Engineer: The target is a probable nicotinate-nucleotide adenylyltransferase from Thermodesulfobacteriaceae. The site spans loops and helices, mixing prolines and aromatic rings with charged side chains. The binder is a 94-residue minibinder.

Target: MDKSELKKFGILGGTFDPPHLAHLRIAEEVRENWELDKVFFIPAGIPPHKKEGSFSSFEDRLQMVKLAIEGNPYFEVLDIERVIIPSYTLKTLQRLKEIYPESEKYLIIGWDSFCEFETWWNYEEFLDYTNIIVVPRGIKDWDSALGYFHNKIRELWKDNDKALKKVFFGKTTLFDISSTLIRKLVSQKRSIRYLVPEKVYWYIKEKGLYR

Starting binder: MSLEEALRELAEIKEKELRTAEDFRILKRIFRGLSDEELREAFELYAREYRETDDPREARFFRKFMHAIFQVWVKRHGENFPDVIEEEFEIFGE

A model of the two together, with the target as the first chain:
Amino acid sequence: MDKSELKKFGILGGTFDPPHLAHLRIAEEVRENWELDKVFFIPAGIPPHKKEGSFSSFEDRLQMVKLAIEGNPYFEVLDIERVIIPSYTLKTLQRLKEIYPESEKYLIIGWDSFCEFETWWNYEEFLDYTNIIVVPRGIKDWDSALGYFHNKIRELWKDNDKALKKVFFGKTTLFDISSTLIRKLVSQKRSIRYLVPEKVYWYIKEKGLYR
Amino acid sequence: MSLEEALRELAEIKEKELRTAEDFRILKRIFRGLSDEELREAFELYAREYRETDDPREARFFRKFMHAIFQVWVKRHGENFPDVIEEEFEIFGE
């Protein structure tokens, strides 16, 4: 990847346990609508002094994301959060600013994360490193969502005018698919085809994940 | 402030929604009054309550309390995490 060619990129963090079609659809629509050169998928790591977490191993989740995005030239997985620490997102953004100092960055988060963004370490500083695209995944009260969105922005950042220009509501197609649903279906010996990409389906089956 | 006094204040706060940045600042202010030992004890309490509750609203409150304690700890000690906090990173690390 040529740093000089990367003008705008998206950042989609998550556990990806497993990655699924809703992740991919959100990333693709955000990529298209914001004309991004890339969307980086960044799997969350494991705690620094533990050998395994409560999720599938980092290596399995990393591999599943690689399989999920295979064939899309706009998607790339970054292996830069092998260790999960609360508030690591800001450190990841600082690291990405060092690697891509001139690029416009777009952090992609769900509705629930946005509604509790005050719990993110140094959330006030995020707009110094990235724009934020809030996707509607997780919205339960659509009639009040847009008003709440604008009020939350004003609450979180004192420079309201700057924040309103850097935090976007990114309306996307929503698939009602979650990793929790997928893990539950596998544990019940139910099919997960067409909820995940076919290569991810075979990886889960061959590795015996989520049984 | 003692752990008992902090727990009393937190019980009163749980009757609220805890939805705003100001609410979270108040939580951090309460936990800032605790010693390191008291912070570890409170964290263990809320991690256990989080695992045991079936109520999504309670789970949200306990997770938010864990976030507040974690941030107070990091402010004091940087990334020198006690085992009791690090063991729970995956629960509240998003």

Analyst: Structures and outcomes here are computed rather than measured, with each effect read from a modelled interface.

Engineer: Binder V74 rests on target W121. Is V74→Y expected to keep, gain or lose binding?

Analyst: Likely to lose it. The tyrosine reaches target P86 and hydrogen-bonds to K91, but the binder shifts and other packing lapses. The ring may be too bulky here.

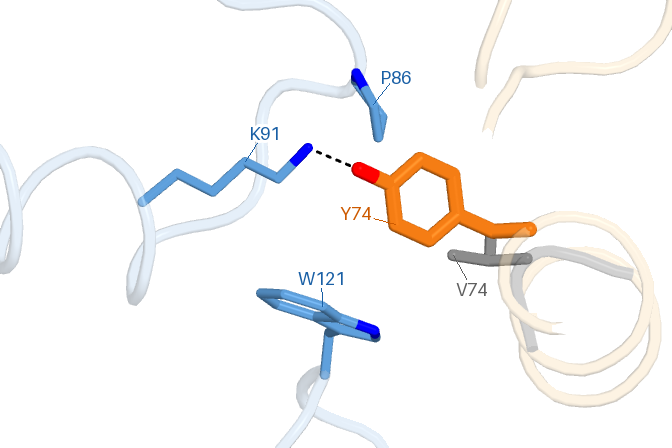
V74→Y near target P86, K91 and W121, with the old side chain gray, the new one orange and the target's residues blue. Here and below, any dashes link polar atoms that lie close in one sampled model; the text follows the consensus of the predictions, so the two can differ.

Engineer: Binder T20, F81 and F92 pack against target E155, I85 and P86 respectively, while E94 grazes T15. Is T20→V/F81→Y/F92→Q/E94→L a stronger predicted binder than the baseline?

Analyst: No, far weaker, with no reliable pose. Polar groups may suit target I85 and P86 poorly, but no change is isolated.

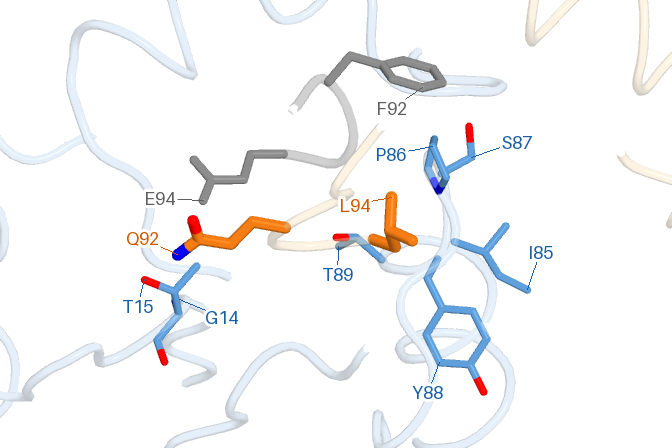
E94→L and F92→Q laid onto the earlier pose, near target T15, I85 and P86.

Engineer: Binder H67 lies against target T119. Is H67→K expected to increase affinity?

Analyst: Yes, and it becomes the baseline. Lysine keeps that packing and adds a hydrogen bond to T119, probably through its longer, flexible reach. Binder E94 also gains a backbone bond with target S87.

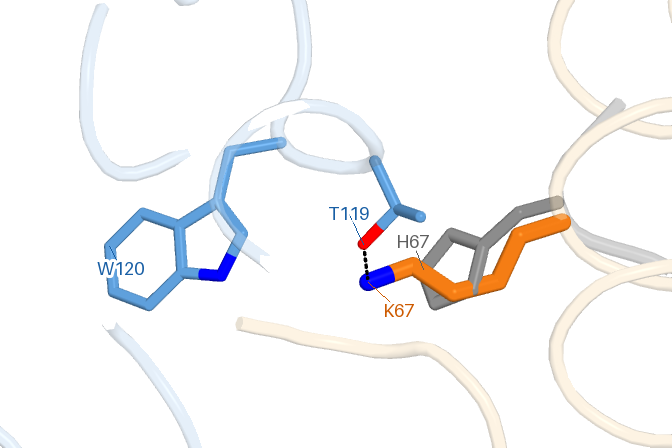
H67→K beside target T119 and W120.

Engineer: Binder R19 bonds through its backbone to target K152, Q71 contacts T119 and W121, E90 touches F55, and E94 bonds to S87, T89 and W121. How would you classify R19→L/Q71→E/E90→T/E94→K?

Analyst: Strongly affinity-reducing in the prediction, with no dependable placement. Reversing the charge at binder 94 could disrupt its hydrogen bonds, though the other changes may contribute.

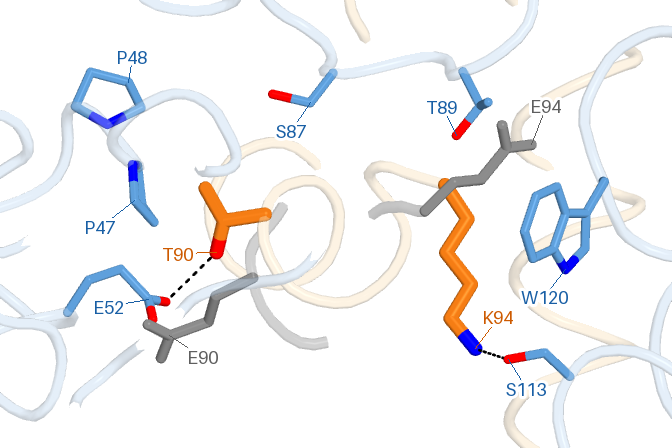
E94→K and E90→T near target P47, S87, T89 and W120.

Engineer: Binder R63 pairs with target E116, K67 bonds to T119, F70 packs on P86 and Y88, and E86 touches H49. How does predicted binding shift with R63→H/K67→Y/F70→N/E86→D?

Analyst: Sharply downward, and the pose becomes uncertain. Giving up positive charges and an aromatic ring together is a plausible cause.

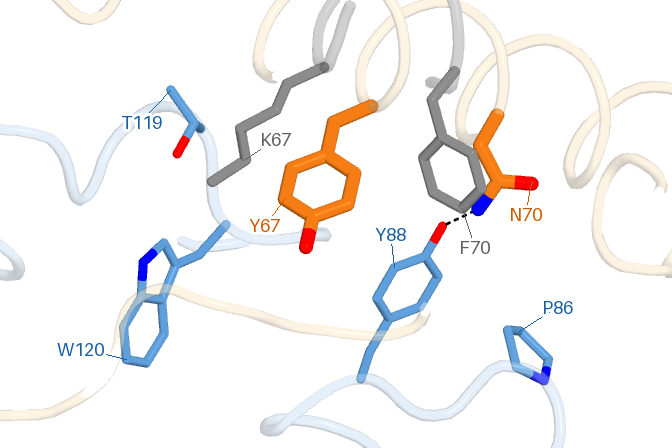
K67→Y and F70→N near target P86, Y88 and T119.

Engineer: Binder G93 only brushes target S87. What would you expect from G93→P?

Analyst: Weaker binding, likely. The binder moves, with the proline against target R137 and neighboring F92 on L12. Proline's rigid backbone probably redirects the tail.

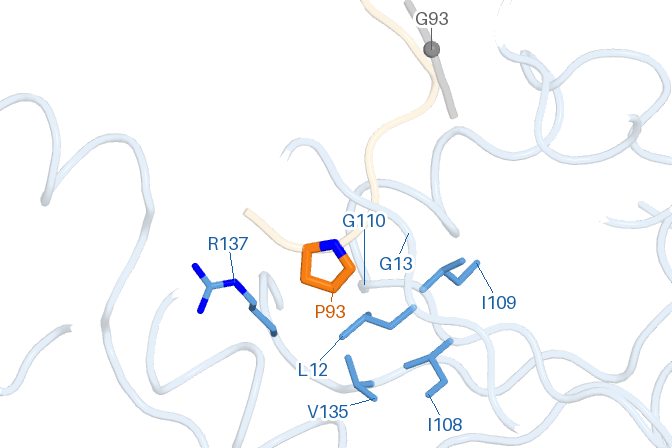
G93→P near target L12 and R137, with the old binder laid onto the new pose.

Engineer: Binder R60 pairs with target E116, E86 touches H49, E90 touches F55, and F89 covers P47, I85 and P86. Should R60→Q/E86→K/F89→W/E90→V keep, gain or lose binding?

Analyst: Likely to lose it. The pose moves, binder Q60 offers target E116 a hydrogen bond instead of a salt bridge, W89 misses P47, and K86 and V90 make little contact. Any of these losses could matter.

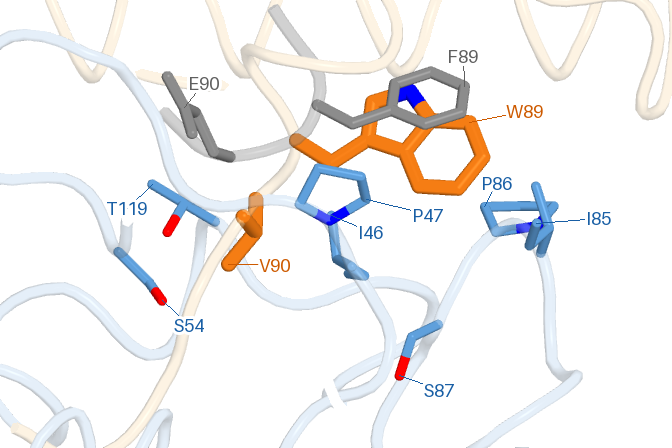
F89→W and E90→V near target P47, S54, I85 and P86.

Engineer: Binder E88 skims target K50, while E94 bonds to S87, T89 and W121 and packs on W120. Is E88→Y/E94→G predicted to bind more strongly?

Analyst: No, more weakly. The tyrosine finds no lasting partner. Glycine makes backbone bonds with target S87 and W121 but loses T89 and W120, which may explain part of the drop.

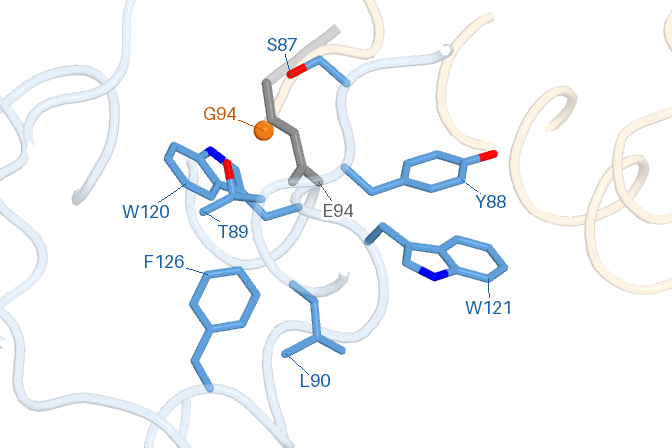
E94→G near target S87, T89, W120 and W121.

Engineer: Binder A21 sits on target E118 and E155. Binder K64 packs on E116 and T119 and pairs with E118. Should A21→V/K64→R raise affinity?

Analyst: Yes, an increase is expected, and both changes enter the baseline. Valine extends the packing to target K152 and L156, while arginine's broad charged head bridges both E116 and E118. Either or both could be responsible.

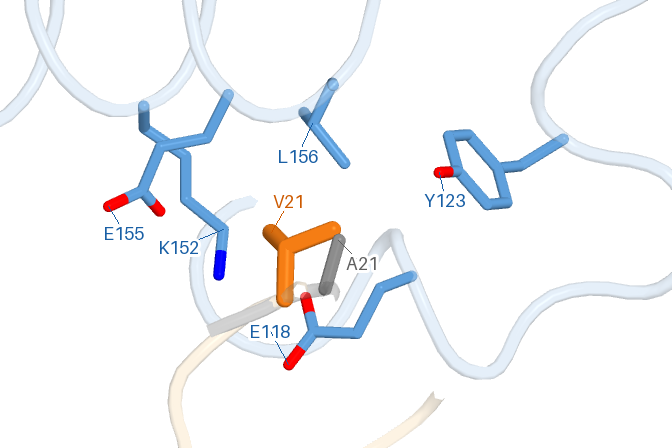
A21→V among target E118, K152, E155 and L156.

Engineer: Binder F70 still covers target P86 and Y88, and E94 holds T89, W120 and W121. How do you classify F70→Y/E94→N?

Analyst: Affinity-reducing, as modelled. The binder shifts, its Y70 loses target Y88, and its N94 loses T89. The added hydroxyl or the shorter, neutral side chain may fit less well.

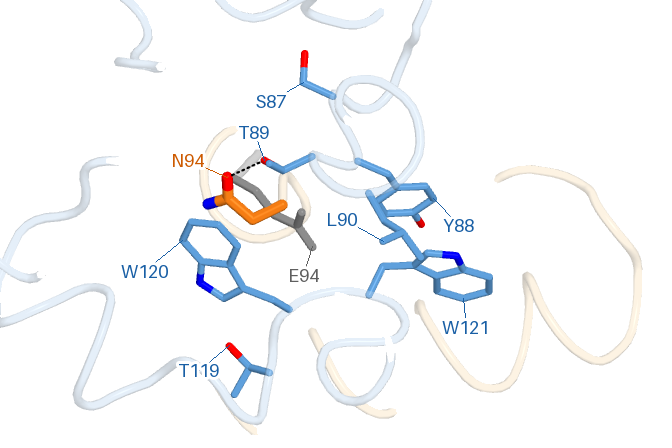
E94→N near target S87, T89, W120 and W121.

Engineer: Binder R60 pairs with target E116, and R64 with E116 and E118. Binder E86 grazes H49, and E94 bonds to T89 and W121. Where does binding move with R60→L/R64→L/E86→Q/E94→Q?

Analyst: Far downward in the prediction. The leucines hardly reach the target, binder Q86 has no stable contact, and Q94 loses target T89 and W121. Binder R63 pairs with target E116, but this acidic patch probably needs more positive charge than that.

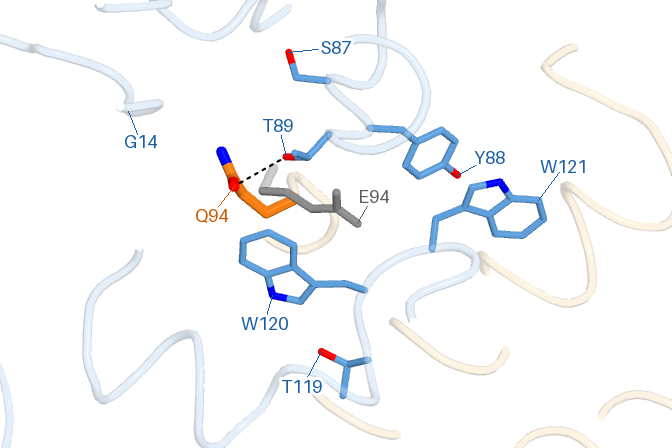
E94→Q near target S87, T89, W120 and W121.

Engineer: Binder E88 now has no steady partner. What would you expect from E88→Y alone?

Analyst: Much weaker binding, likely. The tyrosine has no partner either. Some contacts fade elsewhere, including binder E94's bond to target T89, but the contacts don't explain so large a fall.

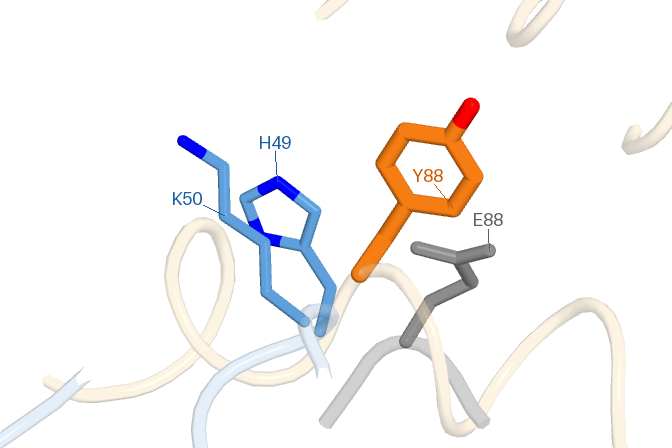
E88→Y near target H49 and K50.

Engineer: Binder V21 nestles among target E118, K152, E155 and L156, and E94 retains its hydrogen bonds. Is V21→I/E94→T likely to keep, gain or lose binding?

Analyst: Likely to lose a great deal. The pose shifts, isoleucine loses target K152, and threonine loses T89. Crowding at binder 21 or insufficient reach at 94 could be the reason.

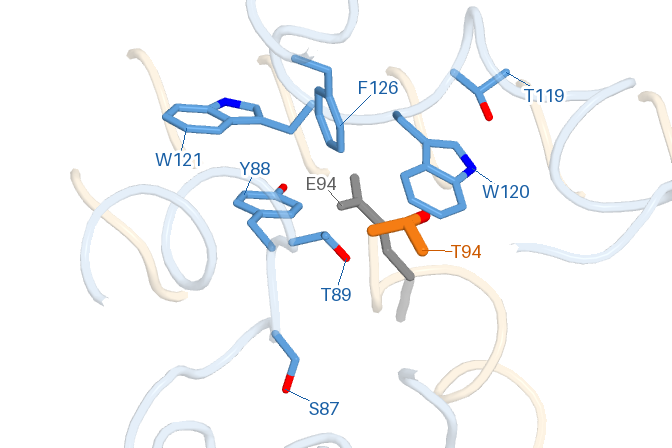
E94→T near target T89, W120 and W121.

Engineer: Binder Q71 bonds to target T119's backbone and packs on W121. Binder K75 and E88 lack steady partners, and F89 covers target P47, I85 and P86. Is Q71→N/K75→D/E88→Y/F89→A a stronger predicted binder?

Analyst: Yes, and the whole set joins the baseline. Asparagine keeps glutamine's contacts, aspartate hydrogen-bonds to target W121, and alanine still touches P47 and P86. Binder V74 and E79 gain target Y88, although K67 loses its bonds to T119. Closer engagement of the target's rings may help, but no change earns sole credit. Binder Y88 still has no partner and was unfavorable alone, so its effect may depend on context.

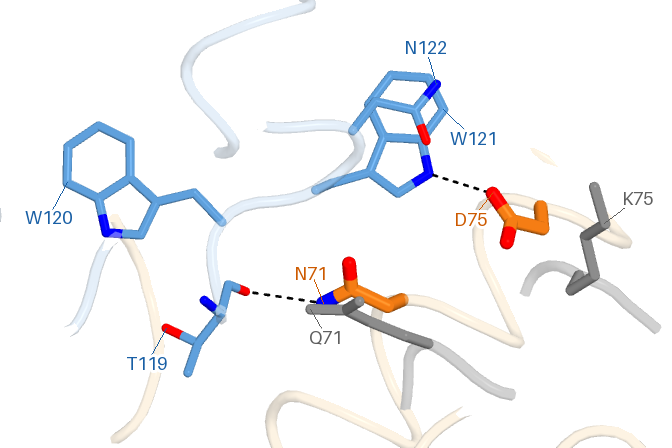
Q71→N and K75→D near target T119 and W121.

Engineer: Binder Y50 makes no sustained target contact. Is Y50→F expected to increase affinity?

Analyst: No, about the same affinity is expected, so the baseline stays. Phenylalanine also makes no contact, suggesting the hydroxyl matters little to the interface.

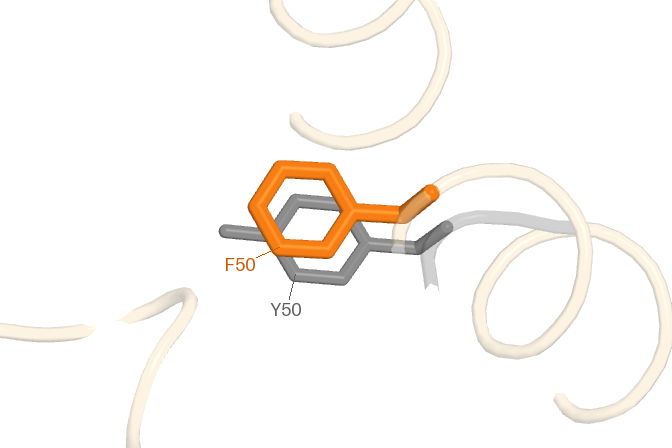
Y50→F, with no target residue close enough to draw.

Engineer: Which candidate is best overall?

Analyst: The one carrying A21→V/K64→R/H67→K/Q71→N/K75→D/E88→Y/F89→A. It is predicted to bind far better than the start, with a confidently modelled interface.

Final binder: MSLEEALRELAEIKEKELRTVEDFRILKRIFRGLSDEELREAFELYAREYRETDDPREARFFRRFMKAIFNVWVDRHGENFPDVIEEYAEIFGE

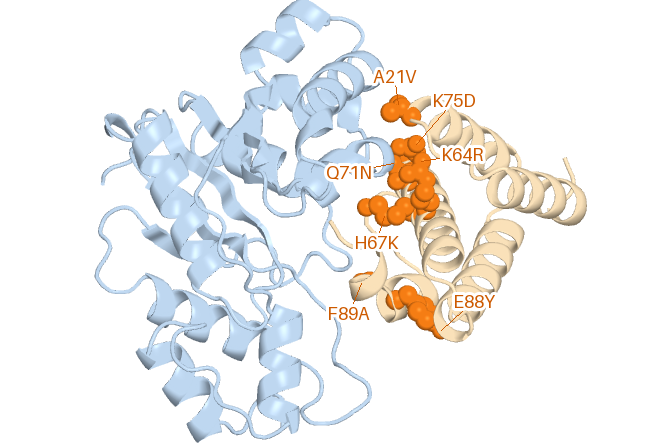
The final complex, with the target pale blue, the binder pale orange and side chains that differ from the start as orange spheres.

Engineer: What does this target want from a binder?

Analyst: The predictions favor positive side chains facing target E116 and E118, especially binder R64, with lysine at 67 against T119. They favor compact hydrophobics at binder 21, by target L156, and at 74, by W121, with short polar groups at 71 and 75. Phenylalanines at binder 70, 81 and 92 cover target P86, while acidic E79 meets Y88 and K91. Flexible binder G93 leads into E94, which bonds to target S87, T89 and W121.

They disfavor tyrosine at binder 74, proline at 93, and tyrosine at 88 on its own. Candidates that stripped positive charge from the acidic patch or replaced binder E94 also fared worse, though those changes always came with others.